A binder for this site has to cover exposed hydrocarbon and aromatic side chains, mostly on helices, while accommodating the charged residues that lie among them. The target is a recombinase from Actinomycetes, and the binder is an antibody Fv. Every structure here, and every gain, loss or unchanged result, is an estimate from computation rather than a measurement.

Target sequence: MININPKMLPRLDEIEVDLLARRARAEAEGWLGEIEGIDLTLIFLRQKRDQTRRLARVAPIHLGMPGMPTPGEA

Starting design: VH: EVQLVESGGGLVQPGGSLRLSCVASGLTISNSAMSWVRQAPGKGLEWVSAIAGPGGITYYSDSVKGRFTISRDSSMNTLYLQMDSLRVEDTAVYFCARMVEYQLGPGLTLPSYIVYWGQGTLVTVSS VL: QSVVTQPPSVSAAPGQKVTISCSGGSFLIELMDVSWYQQLPGTAPKLLIYDNDERASGIPDRFSGSKSGTSATLDITGLQTGDEADYYCGTYDLLHRAGVFGGGTKLTVL

Antibody residues carry H: for the heavy chain or L: for the light, and are numbered sequentially along each chain. Target residues have no prefix.

In the starting model, CDR-H3, CDR-L1 and CDR-L3 converge on Phe44, with salt bridges to Arg11, Glu36 and Lys48 around them. Each round is compared with the baseline, the best design up to that point.

## Round 1: L:Leu31

L:Leu31, which lies against Phe44 and Leu45 and makes a backbone hydrogen bond to Lys48, is changed to Phe. The predicted effect is negative, and the baseline stays. The variant cannot be placed reliably on the target, so its contacts are unknown, but a rigid ring may fit poorly where a branched chain sat.

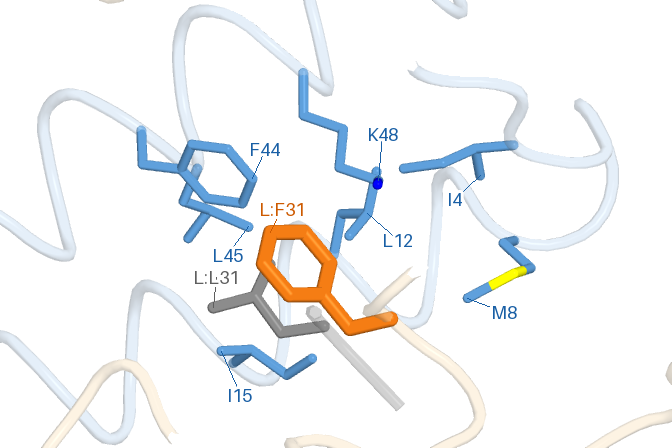
L:Leu31 to Phe near Phe44, Leu45 and Lys48, with the old side chain gray, the new one orange and target residues blue. The close-ups each come from a single predicted structure, whose polar contacts are dashed; only those that persist from model to model count as bonds in the text.

## Round 2: L:Leu94

The mutation L:Leu94 to Lys replaces a CDR-L3 residue that touches Thr41 and Phe44. This variant is predicted to bind much more weakly and is discarded. No dependable binding geometry emerges. Burying a charge against this largely nonpolar surface would probably be costly.

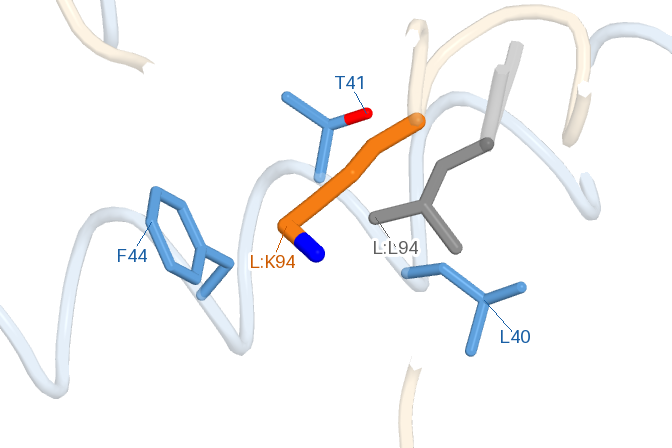
L:Leu94 to Lys beside Leu40, Thr41 and Phe44.

## Round 3: H:Gly105

H:Gly105 to Arg adds a long side chain where CDR-H3 only grazes Gln47. The predicted effect is positive, and the variant becomes the baseline. The arginine merely brushes Ile43 and Gln47, too little to explain the gain, although replacing glycine might restrain the loop.

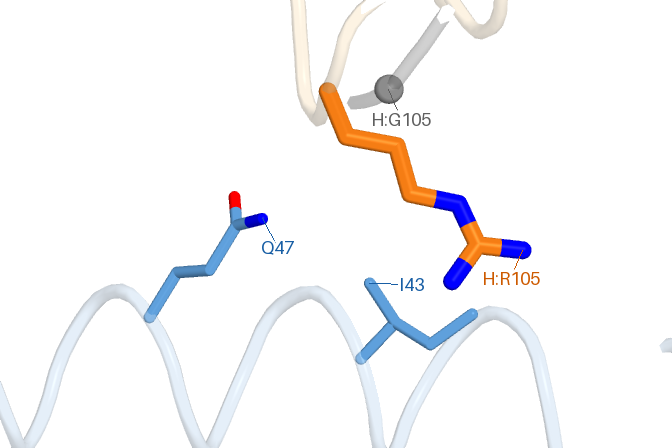
H:Gly105 to Arg near Ile43 and Gln47, with the old binder laid onto the new pose.

## Round 4: H:Tyr102

H:Tyr102 touches Phe44 in the starting model but has no persistent target contact in the current baseline. With H:Tyr102 to Ser, the antibody is predicted to bind more weakly, so tyrosine stays. Serine also makes no lasting contact, and the binder shifts on the target. A larger side chain may help hold this edge of the interface in place.

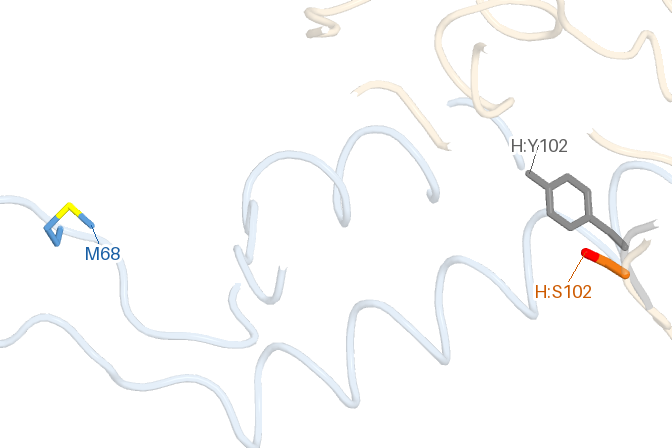
H:Tyr102 to Ser, shown with Met68.

## Round 5: L:Leu31

L:Leu31 to Asn puts an amide in place of the leucine that meets Phe44, Leu45 and, through its backbone, Lys48. The predicted effect is strongly negative, and leucine is retained. The model gives no trustworthy arrangement of the complex. Asparagine resembles leucine in shape, which suggests that nonpolar character matters here as well as fit.

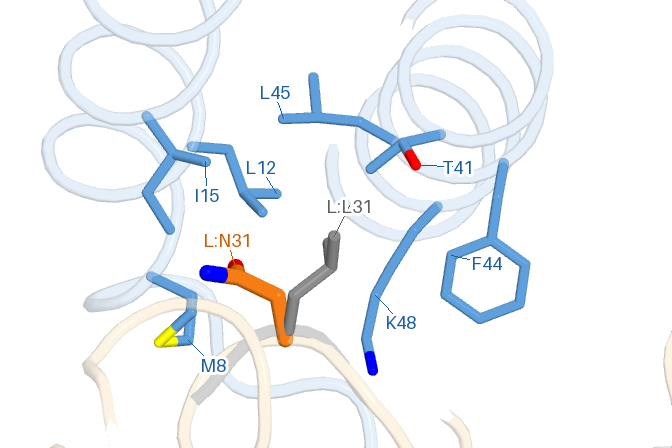
L:Leu31 to Asn near Phe44, Leu45 and Lys48, with the variant laid onto the earlier design's pose.

## Round 6: L:Leu31 and L:Leu94

L:Leu31 to Tyr is combined with L:Leu94 to Phe. The first leucine has the same partners as before, while the second now spans Leu40, Thr41 and Phe44. The pair is predicted to bind far more weakly and is dropped. Its placement is uncertain. The rings may crowd Phe44, but the loss cannot be assigned to either mutation.

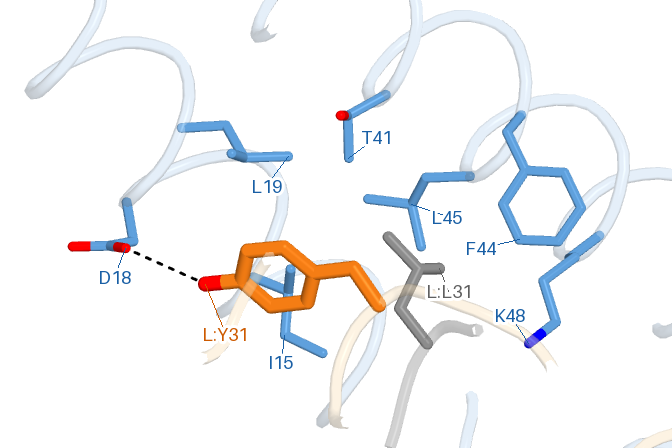
L:Leu31 to Tyr among Ile15, Phe44, Leu45 and Lys48.

## Round 7: L:Tyr92

L:Tyr92 to Phe removes the hydroxyl from a CDR-L3 residue with no regular partner on the target. Here the predicted effect is positive, and the mutation joins H:Arg105 in the baseline. Phenylalanine has no such partner either, so contacts leave the improvement unexplained.

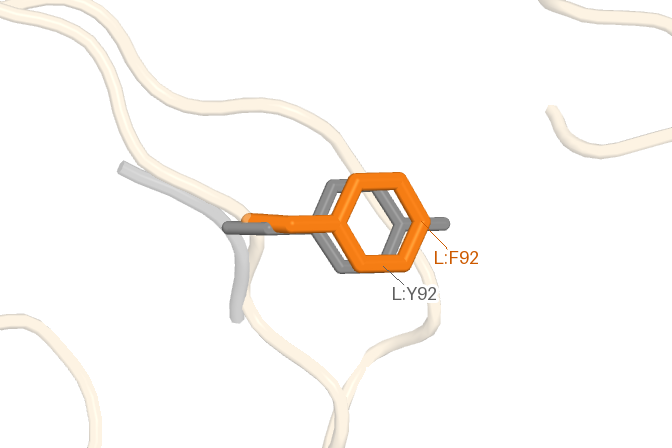
L:Tyr92 to Phe, with no target residue near enough to draw.

## Round 8: L:Arg97

L:Arg97 forms a salt bridge with Glu36, hydrogen-bonds to the Gly33 backbone and rests against Glu36 and Leu40. Changing L:Arg97 to His has a large negative predicted effect, and the baseline stands. Histidine still touches Glu36 but loses the other interactions, probably because it is shorter and mostly uncharged at neutral pH.

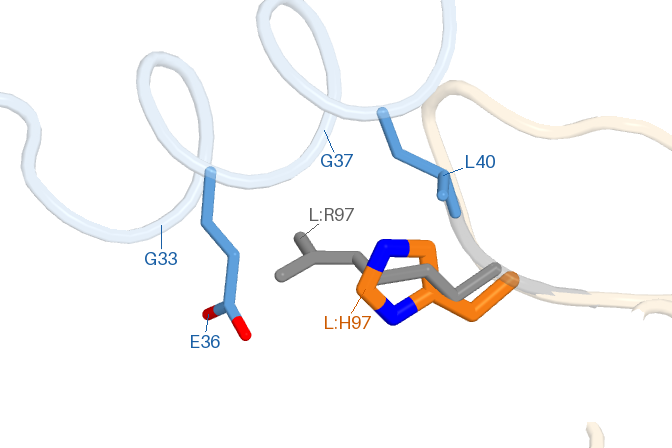
L:Arg97 to His beside Gly33, Glu36 and Leu40.

## Round 9: L:Leu95

L:Leu95 to Ala trims the side chain that covers Ile38. The variant is predicted to bind much more weakly and is set aside. Alanine only skims Gly37 and Thr41. L:Arg97 also loses Leu40, while framework residue L:Lys67 is no longer close to the like-charged Lys48. Uncovering Ile38 probably outweighs any relief from that repulsion.

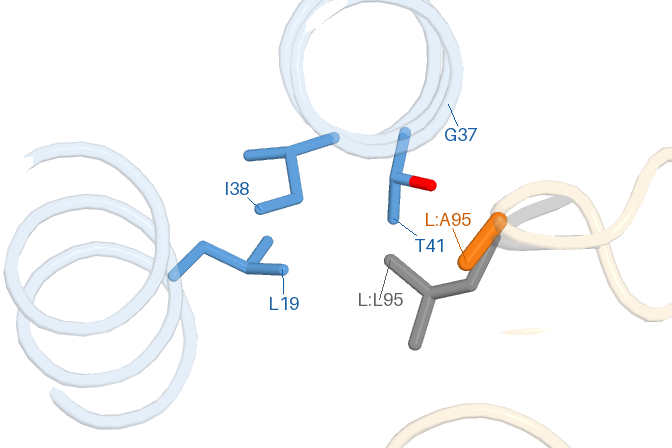
L:Leu95 to Ala near Gly37, Ile38 and Thr41.

## Round 10: H:Glu101 and L:Ser26

H:Glu101 to Asp is paired with L:Ser26 to Thr. The glutamate has no consistent target contact, whereas the serine hydrogen-bonds to Arg11 and touches Ile15. Together they give a design predicted to bind more tightly, and both enter the baseline.

Aspartate likewise stays clear of the target, threonine keeps the serine's interactions, and L:Leu31 loses its backbone bond to Lys48. The added methyl may suit Ile15, but neither mutation is tested alone.

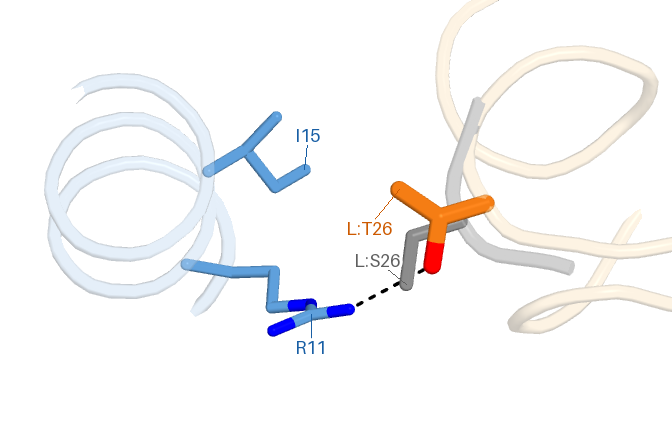
L:Ser26 to Thr beside Arg11 and Ile15.

## Round 11: L:Met32 and L:Leu95

L:Met32 to Ile and L:Leu95 to Phe alter residues that meet Phe44 and Ile38, respectively. Their joint predicted effect is strongly negative, so neither is kept. Both contacts survive, phenylalanine also reaches Gly37, and L:Asp51 gains a hydrogen bond to the Met1 backbone. However, L:Arg97 loses its bond to Gly33 and its close fit against Glu36. That disturbance may explain the loss, though either mutation could cause it.

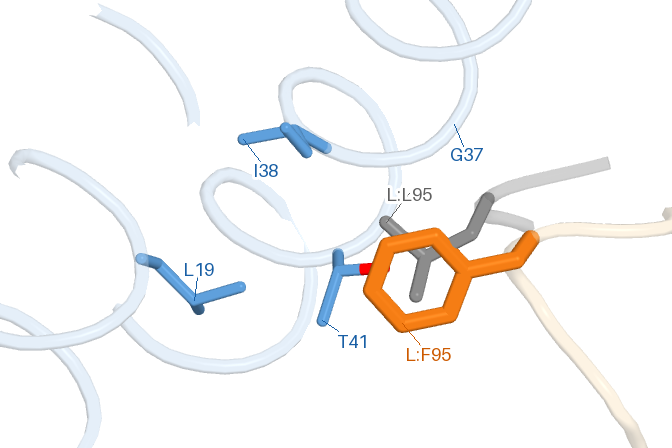
L:Leu95 to Phe near Gly37, Ile38 and Thr41.

## Round 12: H:Tyr102 and H:Leu104

This round combines H:Tyr102 to Leu with H:Leu104 to Phe. The tyrosine now touches Phe44, and the leucine spans Leu40, Ile43, Phe44 and Gln47, with a backbone hydrogen bond to the last. The predicted effect is neutral, leaving the baseline in place. The new residues preserve these interactions except with Leu40, which L:Leu94 also loses. This region seems to accept other large nonpolar groups, unless opposing effects cancel.

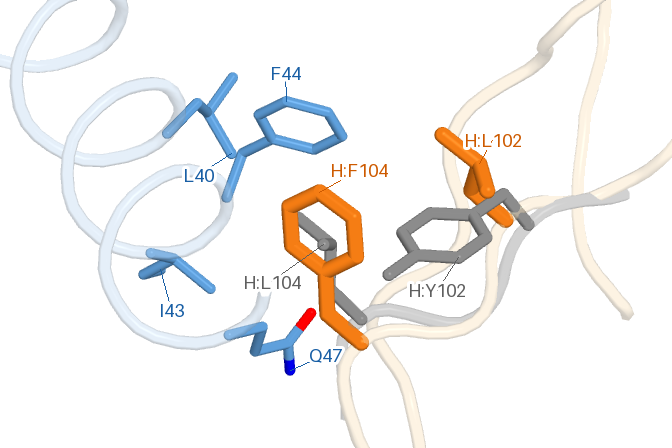
H:Leu104 to Phe and H:Tyr102 to Leu, with Leu40, Ile43, Phe44 and Gln47.

## Round 13: H:Ser112

H:Ser112 to Arg introduces a charge at a CDR-H3 position that does not consistently meet the target. Predicted binding is essentially unchanged, and serine stays. Arginine finds no stable target partner either, which probably accounts for the tolerance.

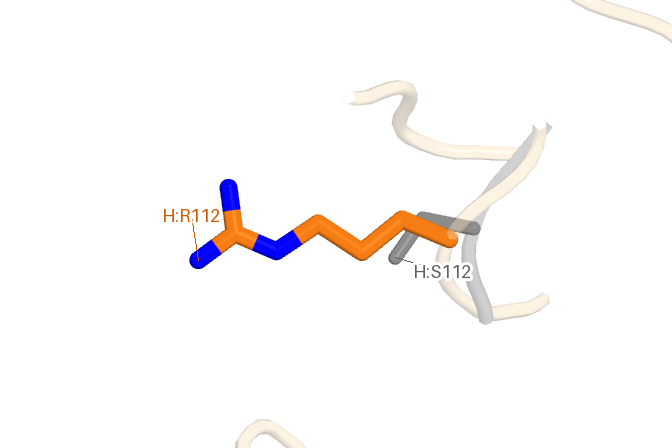
H:Ser112 to Arg, with no target residue within drawing range.

## Round 14: L:Leu95

L:Leu95 to Asn places a polar group at the Ile38 contact. The design is predicted to bind more weakly and is not adopted. Asparagine makes only glancing contact with Glu34, Gly37 and Ile38. L:Arg97 loses its Gly33 bond and close fit against Glu36, and L:Phe27 loses Ile15. Leucine plausibly both covers Ile38 and helps position its neighbors.

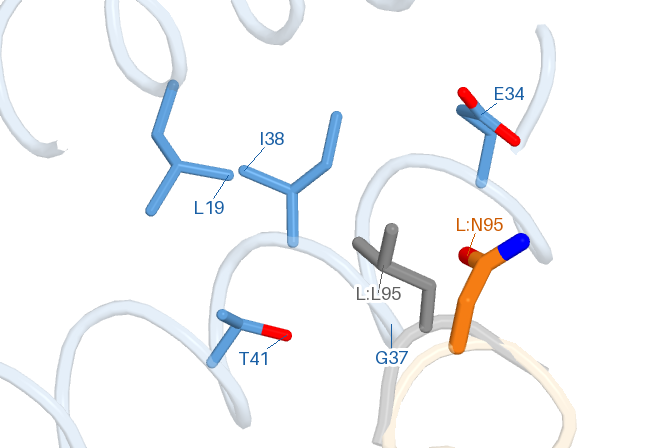
L:Leu95 to Asn near Glu34, Gly37 and Ile38.

## Round 15: H:Leu110

H:Leu110, which rests on Leu40, is mutated to Asp. The predicted effect is sharply negative, and the baseline holds. Aspartate keeps no lasting contact with the target, as expected for a short, strongly hydrated carboxylate offered a hydrocarbon surface.

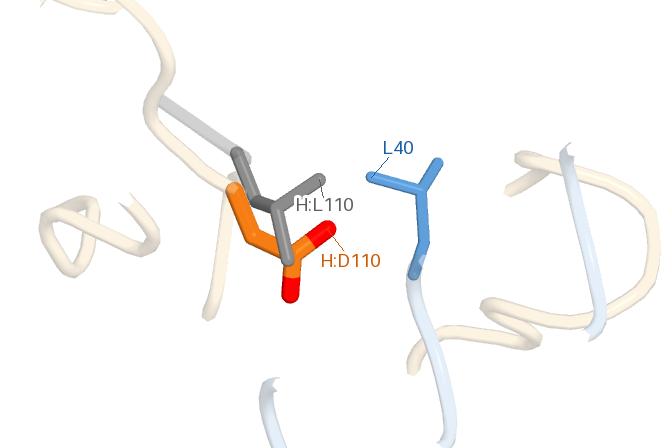
H:Leu110 to Asp beside Leu40.

## Round 16: H:Tyr102

H:Tyr102 to Arg exchanges the ring touching Phe44 for a long cationic chain. The predicted effect is negligible, so tyrosine remains. Arginine maintains the Phe44 contact, although H:Leu110 and L:Leu94 lose Leu40. Taken with the serine and leucine variants, this suggests that side-chain size matters more here than aromaticity.

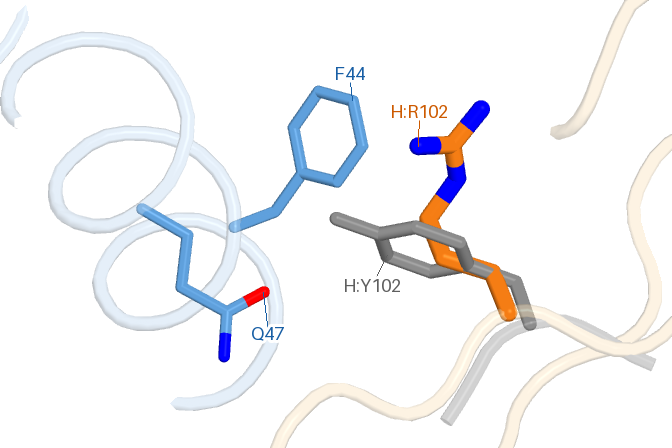
H:Tyr102 to Arg near Phe44 and Gln47.

## Round 17: L:Phe27

L:Phe27 to Gln removes a ring that lies across Ile15, Leu19 and Arg22. The result is predicted to bind far more weakly and is rejected. Glutamine only grazes Leu19, Arg22 and Thr41, and L:Arg97 sits less closely against Glu36. A flexible amide probably cannot replace the ring's broad nonpolar face.

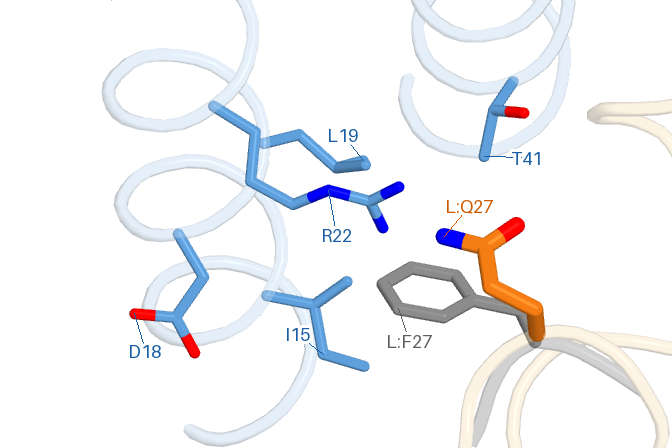
L:Phe27 to Gln near Ile15, Leu19, Arg22 and Thr41.

## The resulting design and the site's preferences

The best design is the baseline from round 10, carrying H:Glu101 to Asp, H:Gly105 to Arg, L:Ser26 to Thr and L:Tyr92 to Phe. It is predicted to bind much more tightly than the starting antibody, with moderate confidence in the modelled interface.

Final design: VH: EVQLVESGGGLVQPGGSLRLSCVASGLTISNSAMSWVRQAPGKGLEWVSAIAGPGGITYYSDSVKGRFTISRDSSMNTLYLQMDSLRVEDTAVYFCARMVDYQLRPGLTLPSYIVYWGQGTLVTVSS VL: QSVVTQPPSVSAAPGQKVTISCSGGTFLIELMDVSWYQQLPGTAPKLLIYDNDERASGIPDRFSGSKSGTSATLDITGLQTGDEADYYCGTFDLLHRAGVFGGGTKLTVL

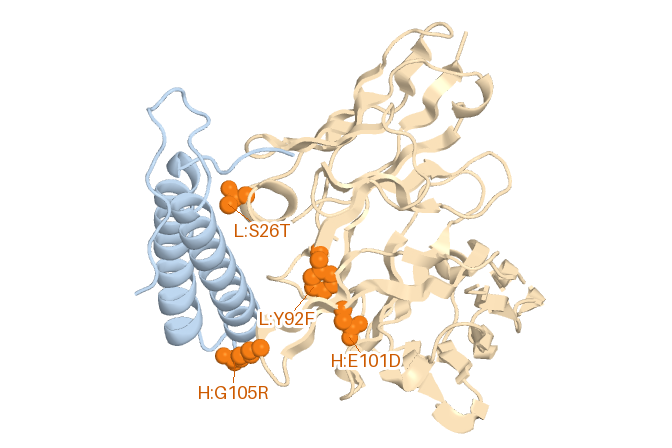
The final complex, with the target pale blue, the binder pale orange and side chains that differ from the start as orange spheres.

The predictions favor preserving the nonpolar core: leucine at L:31 against Phe44 and Leu45, at L:94 against Leu40, Thr41 and Phe44, at L:95 against Ile38, and at H:110 against Leu40. They also favor phenylalanine at L:27, across Ile15 and Leu19. L:Met32 and H:Leu104 add to the cover on Phe44, though neither is varied alone, and H:102 appears to need a sizeable side chain.

Around that core, the predictions favor arginine at L:97 for Glu36 and the Gly33 backbone. The best model also keeps a small hydroxyl residue at L:26 for Arg11, and the untested salt bridges from L:Glu30 to Arg11 and L:Asp33 to Lys48. The computed gains come from changes at or beyond the rim of the interface. The changes to avoid are polar or charged replacements in the core, a truncated L:95, and added aromatic bulk at L:31 and possibly at L:94 and L:95.